The target is an Hpt domain-containing protein from Aquirhabdus, possibly a single domain of it, and the binder is a 113-residue nanobody. All structures and binding effects here are predicted by computation, and none is measured.

Target sequence: MSISNNAQINELQSLLGKDGFQGFLSSYLNDSQSYMKTIQSAYEQNDNALGLTAVHSLKGEIANIGATELGTLCQKLEIEFKAGQLKNSDVIIQAIQDELQKVNSSLRELL

Starting nanobody: QVQLQESGGGLVQAGGSLRLSCAASGNIFVNKPVGWYRQAPGKEREFVAAILRMDRTYYADSVKGRFTISRDNAKNTVYLQMNSLKPEDTAVYYCASGGQKYWGQGTQVTVSS

The two are predicted to dock like this:
């Protein structure tokens, strides 16, 4: 099932109506990119606290759009920032970036 | 089976405040989107406010800055704090969940001049 036609997206469209959903979607697209940039910066600066906060926020945004694979990746990265052991963080961050791009490209079609 | 119950409505003077509650009976629905709607006599039901997963909120323009939606997950309850009430806020207020699949019975809010 594509991201643009899943239960969570349908629930929001019904709950918020057309204008409300487009407002939500515009905010989500901006905020998710901002959190992604913060995650990359936090990793480069070895700032685990900033990284943890940013990935937690991104995970929260993803919960409302039902992007399960992206959510799983965010959870893995959250664990690494929390532990302070960045064994696979560069690989996980790239996977998040790639998946977020695919998800957000699909969601832009609903604007 | 999900059952929603609104409460807290009543008669209030313009400029006054009320707090509405929407309690779910039975099972807890943690972090589910919940919306408030209202219907004045002779008008269509209209969106008022919503609280989404991770407590992200949205408001209709007509209530923005005056109304605040919030949630207490421990009590399985969503609140609508209504300040600076106007006569045009007079309506039956409903909460809904499941993308409008489940509705409460409604609570009357009457704002007198």
């Amino acid at each position: 099932m594509s991201i643009s036609n899943n239960a969570q997206i349908n629930e929001l469209q019904s709950l918020l109506g057309k204008d409300g959903f487009q407002g939500f979607l515009s905010s989500y697209l901006n905020d998710s990119q901002s959190y992604m940039k913060t995650i990359q910066s936090a990793y480069e600066q070895n700032d685990n606290a900033l990284g943890l906060t940013a990935v937690h926020s991104l995970k929260g945004e993803i919960a409302n759009i039902g992007a399960t694979e992206l959510g799983t990746l965010c959870q893995k990265l959250e664990i690494e920032f929390k532990a302070g052991q960045l064994k696979n963080s560069d690989v996980i961050i790239q996977a998040i970036q790639d998946e977020l791009q695919k998800v957000n490209s699909s969601l832009r079609e609903l604007l | 089976q999900v059952q929603l119950q609104e409460s807290g409505g009543g008669l209030v003077q313009a400029g006054g405040s009320l707090r509405l509650s929407c309690a779910a009976s039975g099972n807890i629905f943690v972090n589910k989107p919940v919306g408030w709607y209202r219907q004045a006599p002779g008008k269509e039901r209209e969106f008022v406010a919503a609280i989404l997963r991770m407590d992200r909120t949205y408001y209709a323009d007509s209530v923005k800055g005056r109304f605040t939606i919030s949630r207490d997950n421990a009590k399985n309850t969503v609140y609508l704090q209504m300040n600076s009430l106007k006569p045009e806020d007079t309506a039956v207020y409903y909460c809904a969940s499941g993308g409008q699949k489940y509705w409460g019975q409604g609570t009357q809010v009457t704002v007198s001049s």

Residues are numbered sequentially along each chain, without an antibody numbering scheme. The nanobody starts against a helical face of the target. Its P33, Y37, F47, L52 and Y58 cover a hydrophobic patch formed by target L12, L15, L16 and F24. In CDR2, R53 forms a salt bridge with target E11, and R56 does so with target D31 and E61. In CDR3, G99 and Q100 hydrogen-bond to target S14.

Each design is compared with the reference, the best design so far, beginning with this one. Swaps are always in the binder.

## Design 1

With L to Y at position 52, Y to Q at 58 and G to R at 99, predicted binding is weaker. Y52 keeps the leucine's contacts and adds target N64, but Q58 only grazes target F24, where the tyrosine packed. CDR3 also loses its hydrogen bonds to target S14. Any of these swaps could contribute.

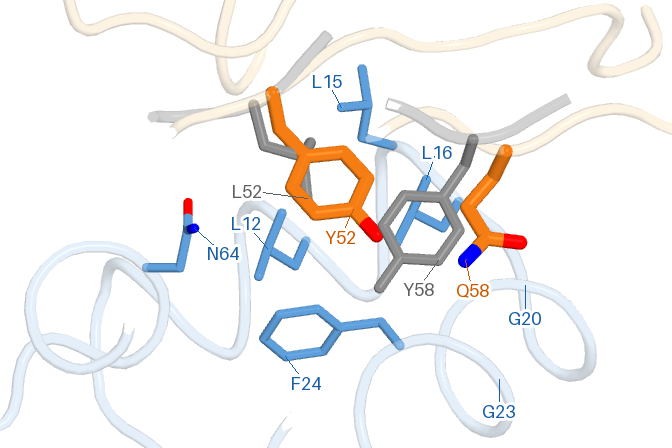
L to Y at 52 and Y to Q at 58 near target L12, L16 and F24, with old side chains gray, new ones orange and target residues blue. The close-ups each come from a single predicted structure, whose polar contacts are dashed; the discussion ignores those that don't recur across predictions.

## Design 2

Swapping P to L at position 33, L to S at 52 and G to L at 98 is predicted to destabilize the complex greatly. No reliable pose emerges. A small polar serine may poorly replace L52 against target L12, L16 and F24, though the other swaps also alter the interface.

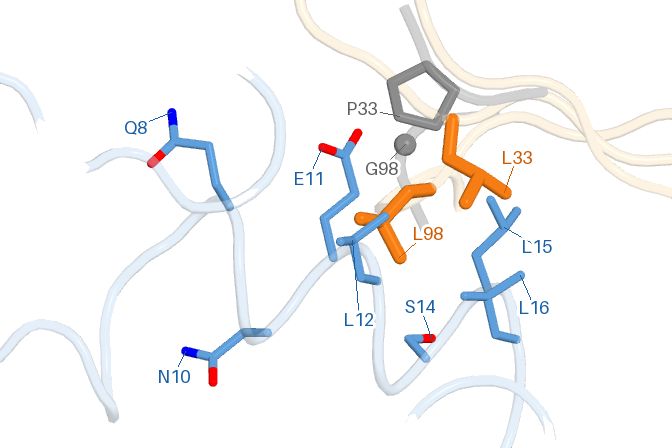
P to L at 33 and G to L at 98, laid onto the reference pose near target E11, L12 and L15.

## Design 3

G to H at position 35, M to L at 54 and R to T at 56 are together computed to be highly unfavorable. The old residues lay by target L15, G60 and the D31/E61 pair, respectively. The new placement is too uncertain to identify a cause.

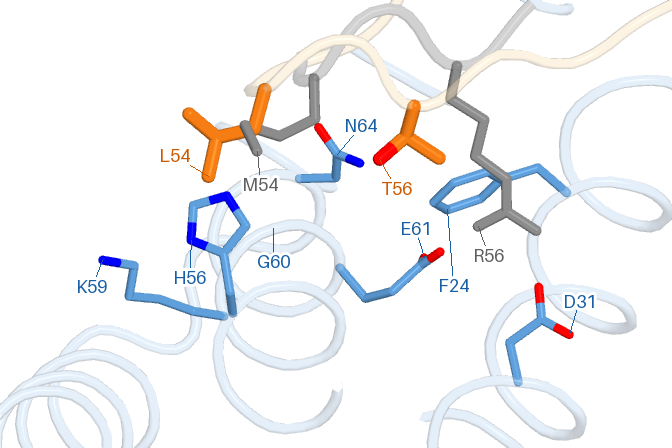
R to T at 56 and M to L at 54 near target D31, G60 and E61.

## Design 4

R to I at position 56 leaves predicted affinity about the same, so the reference stays. Isoleucine gives up the salt bridges and target F24, and simply packs on target E61. The charge pairs apparently add little net benefit, perhaps because they compete with water.

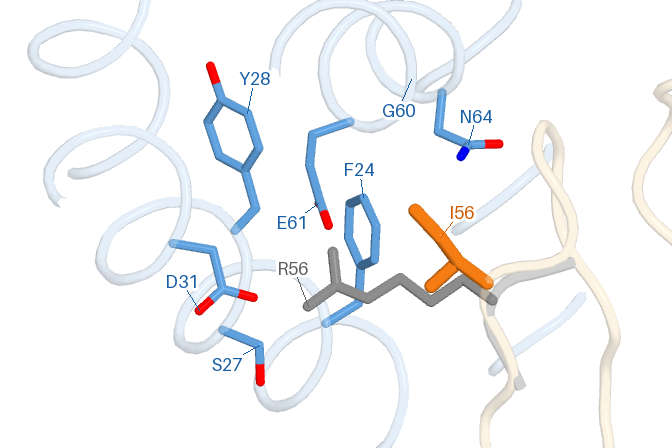
R to I at 56 near target F24, D31 and E61.

## Design 5

After A to G at position 50, L to V at 52 and Y to R at 58, predicted affinity decreases sharply. The pose is unresolved. Shortening two side chains and placing a charge by target F24 plausibly leaves the hydrophobic patch poorly covered.

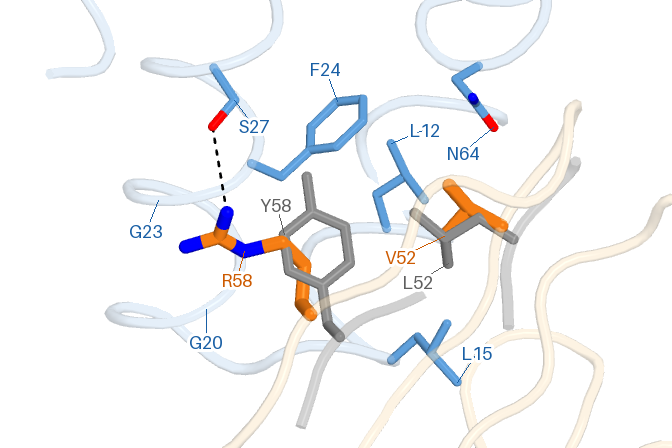
Y to R at 58 and L to V at 52 near target L12 and F24.

## Design 6

R to T at position 53 makes predicted binding weaker. Threonine keeps the backbone hydrogen bond to target N64 and adds one through its side chain, but loses the E11 salt bridge and the packing on A63 and N64. Arginine's reach, charge or both seem useful here.

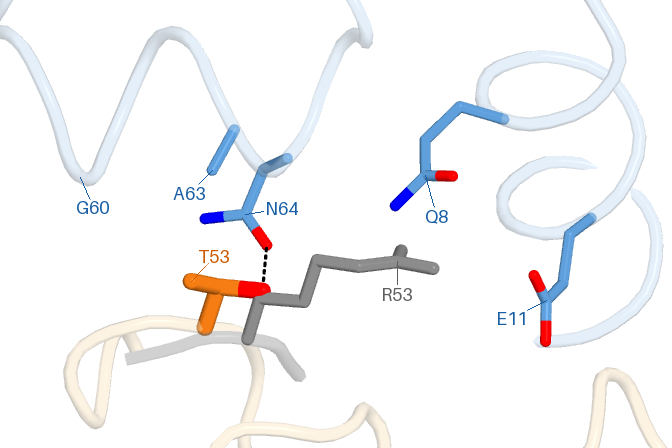
R to T at 53 near target E11, A63 and N64.

## Design 7

Combining G to E at position 35, Y to L at 58 and G to A at 99 is computed to be very unfavorable. There is no dependable pose to inspect. Burying a glutamate beside target L15 could be costly, but that swap is not isolated.

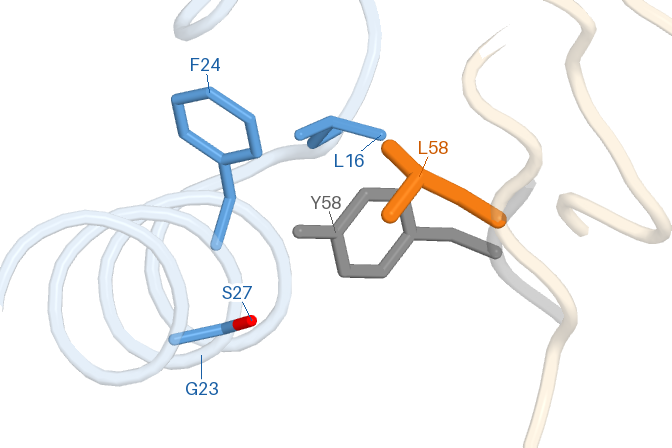
Y to L at 58 near target L16 and F24.

## Design 8

With R to S at position 53, Y to H at 58 and A to Y at 96, predicted affinity decreases. Y96 gains packing on target L15, but H58 only brushes F24 and Q100 loses its bond to S14. S53 retains just the backbone bond to target N64, echoing design 6.

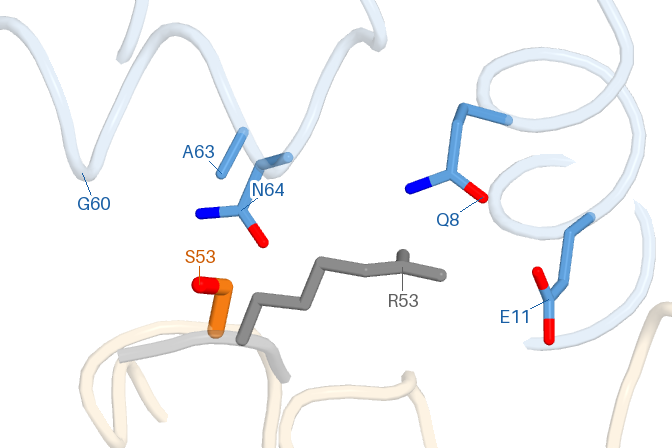
R to S at 53 near target E11, A63 and N64.

## Design 9

I to T at position 28, Y to T at 58 and G to R at 99 make predicted binding stronger. T58 packs on target L16 instead of F24, and R99 on N10 and E11, while CDR3's bonds to S14 disappear. Position 28 has no steady contact before or after. Design 1 also carried R99, so the combination appears to matter. All three swaps enter the new reference.

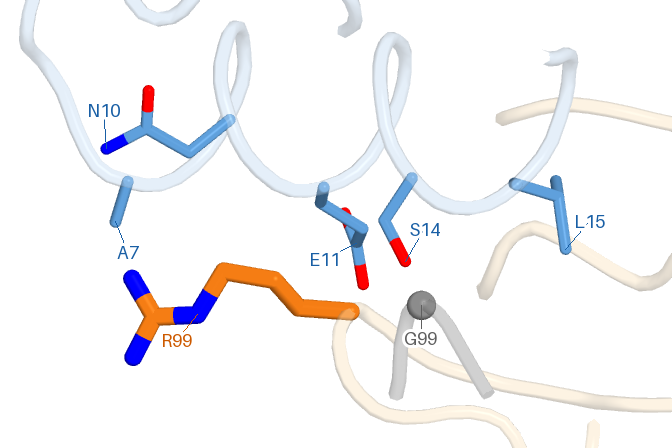
G to R at 99 near target N10, E11 and S14.

## Design 10

M to G at position 54 is computed to be roughly neutral and is not kept. Packing on target G60 vanishes and binder R56 loses some contact with S27 and E61, while binder L52 regains L16. The methionine seems dispensable in this reference.

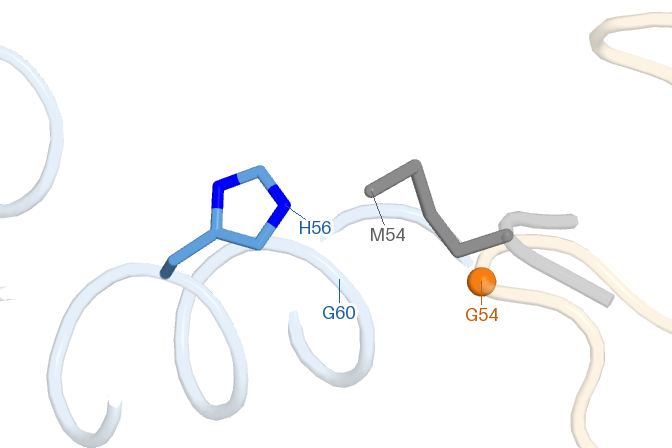
M to G at 54 near target H56 and G60.

## Design 11

For L to H at position 52, R to T at 53 and G to S at 98, predicted binding is far weaker. No trustworthy pose is found. T53 was already unfavorable alone, and a polar histidine against target L12 and F24 may add to the cost.

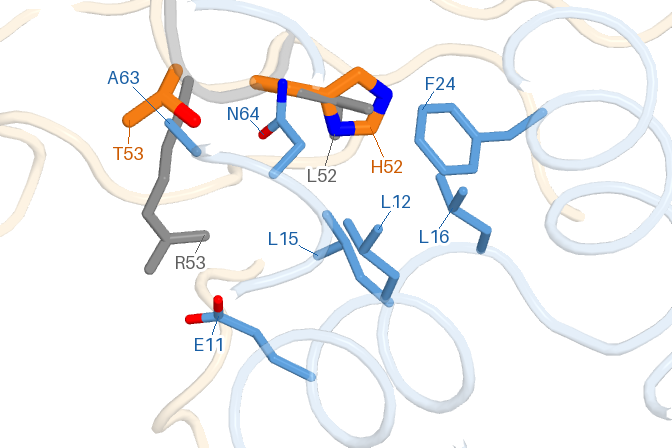
R to T at 53 and L to H at 52, laid onto the reference pose near target L12, F24 and N64.

## Design 12

R to Y at position 53, R to I at 56 and R to G at 99 are predicted to destabilize the complex. Y53 still packs on target A63 and N64 and adds Q8, but cannot form the E11 salt bridge. I56 and G99 make only glancing contact, although Q100 recovers its bond to target S14. Removing so much positive charge may suit this acidic surface poorly.

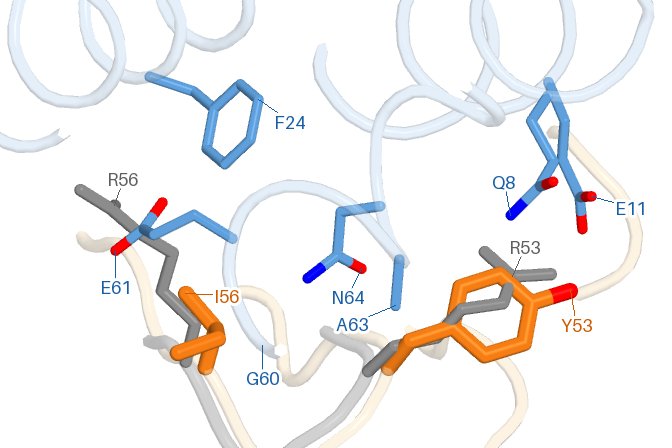
R to Y at 53 and R to I at 56 near target E11, E61 and N64.

## Design 13

When R changes to Y at position 99, predicted affinity decreases. Tyrosine packs on target E11 but no longer on N10, and binder P33 loses E11. A flexible, positive side chain probably suits this glutamate better than a neutral ring.

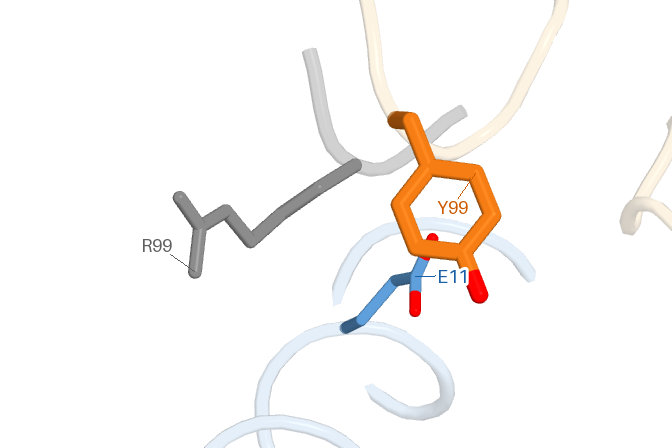
R to Y at 99 beside target E11, with the old binder laid onto the new pose.

## Design 14

G to F at position 35, in CDR1, is predicted to stabilize the complex. Glycine hardly reached target L15, whereas the ring packs on L15 and L16, likely filling a hydrophobic gap. The pose shifts: binder T58 gains packing and a backbone-directed hydrogen bond at target G20, and R56 packs on S27. Binder P33 and Y37 lose packing, and R53 loses its E11 salt bridge. F35 joins the reference.

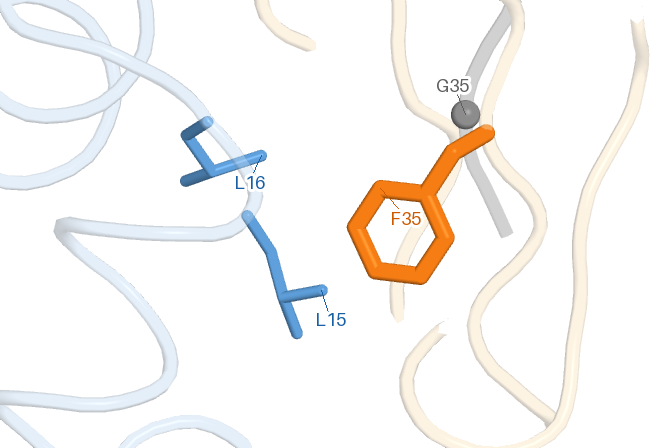
G to F at 35 against target L15 and L16.

## Design 15

R to I at position 56, now alongside F35, leaves predicted binding essentially unchanged. Isoleucine packs on target F24 and E61, and binder M54 gains E61, apparently offsetting the loss of S27 and the salt bridges. The reference keeps arginine.

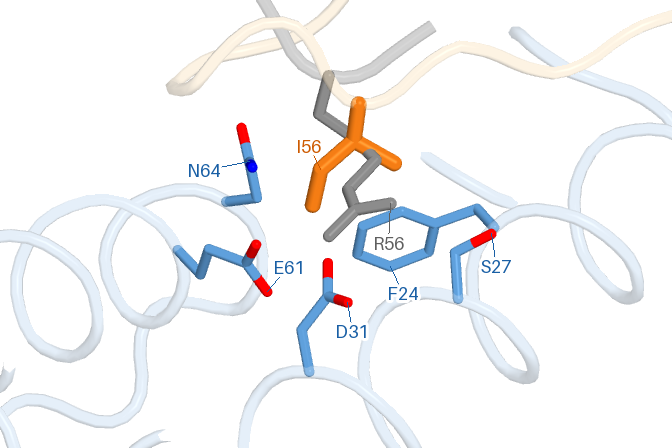
R to I at 56 near target F24, S27 and E61.

## Design 16

With R to M at position 56, predicted affinity increases. The salt bridges go, but methionine keeps target F24 and S27 and packs on Y28 and E61, while binder M54 also gains E61. Its long, unbranched, nonpolar chain seems to fit where isoleucine falls short. M56 is carried forward.

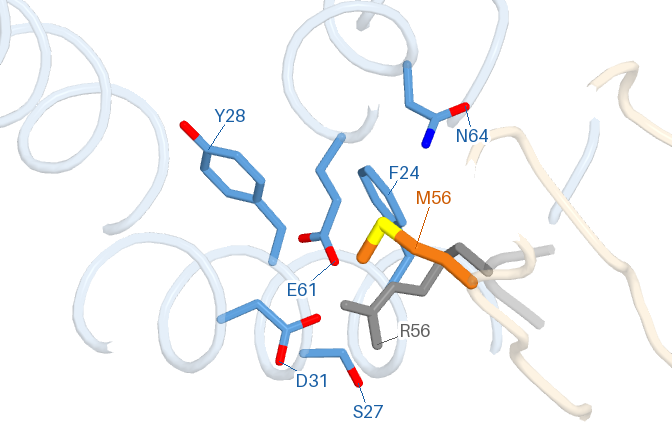
R to M at 56 near target F24, S27, Y28 and E61.

## Design 17

Y to G at position 59 has no appreciable effect on predicted binding. Either residue only skims target D19 and G20, so the ring appears to add little to the interface. The reference retains it.

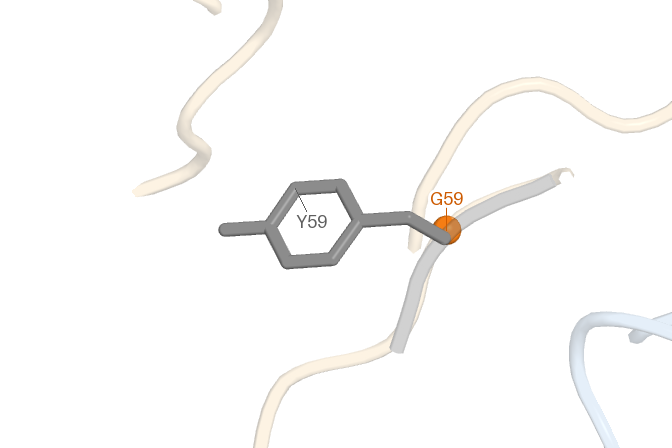
Y to G at 59, with no target residue close enough to draw.

## Design 18

Swapping F to G at position 35 is computed to be strongly unfavorable. Packing on target L15 and L16 is lost, the pose shifts, and binder F47 and M54 shed contacts. The return of R53's salt bridge to target E11 does not compensate, which supports the ring's role as an anchor.

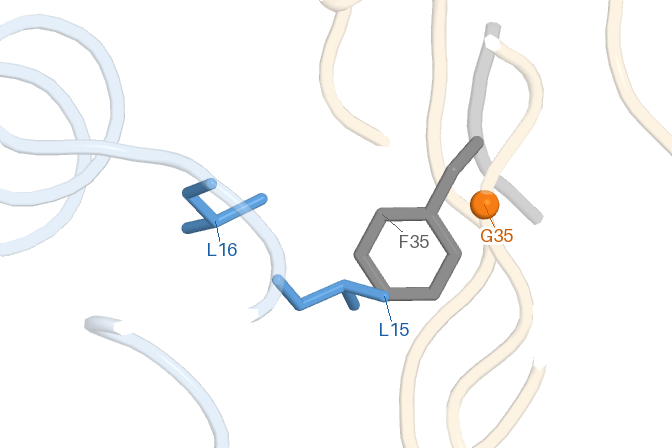
F to G at 35 beside target L15 and L16.

## Design 19

A to V at position 50, T to S at 58 and R to K at 99 make predicted binding much weaker. The pose is unreliable, leaving the cause open. Valine might crowd target L16, serine lacks the methyl of a threonine that packed on L16, G20 and F24, and lysine might pair differently with E11.

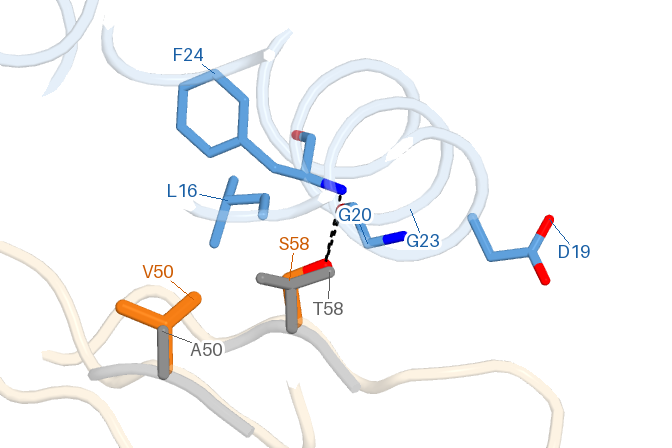
T to S at 58 and A to V at 50 near target L16, G20 and F24.

## What this target wants

Design 16 is the best overall, with a confidently modelled interface and far stronger predicted binding than the start. It carries T28, F35, M56, T58 and R99.

Final nanobody: QVQLQESGGGLVQAGGSLRLSCAASGNTFVNKPVFWYRQAPGKEREFVAAILRMDMTTYADSVKGRFTISRDNAKNTVYLQMNSLKPEDTAVYYCASGRQKYWGQGTQVTVSS

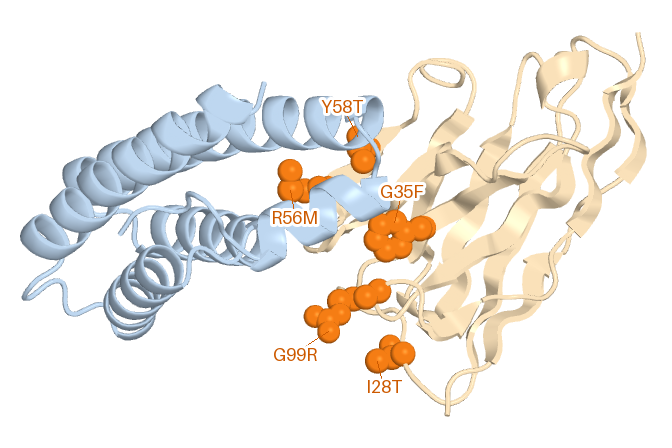
The final complex, with the target pale blue, the binder pale orange and side chains that differ from the start as orange spheres.

The predictions favor covering the target's hydrophobic face, with an aromatic ring at binder position 35 on L15 and L16 and a long, flexible nonpolar chain at 56 on F24 and Y28. Binder T58 both packs and hydrogen-bonds to the target backbone at G20 and F24, though its effect is never isolated. Leucine at 52 also appears worth keeping, with the same caveat. Framework Y37 and F47 support the interface but are untested.

At the polar edges, the predictions favor arginine at binder position 53, along target A63 and N64, and at 99, paired with E11. Binder positions 54 and 59 tolerate glycine where tested. The swaps to avoid are glycine at 35, a short polar residue at 53 and tyrosine at 99, and preserving salt bridges at the expense of hydrophobic packing is computed to be a poor trade.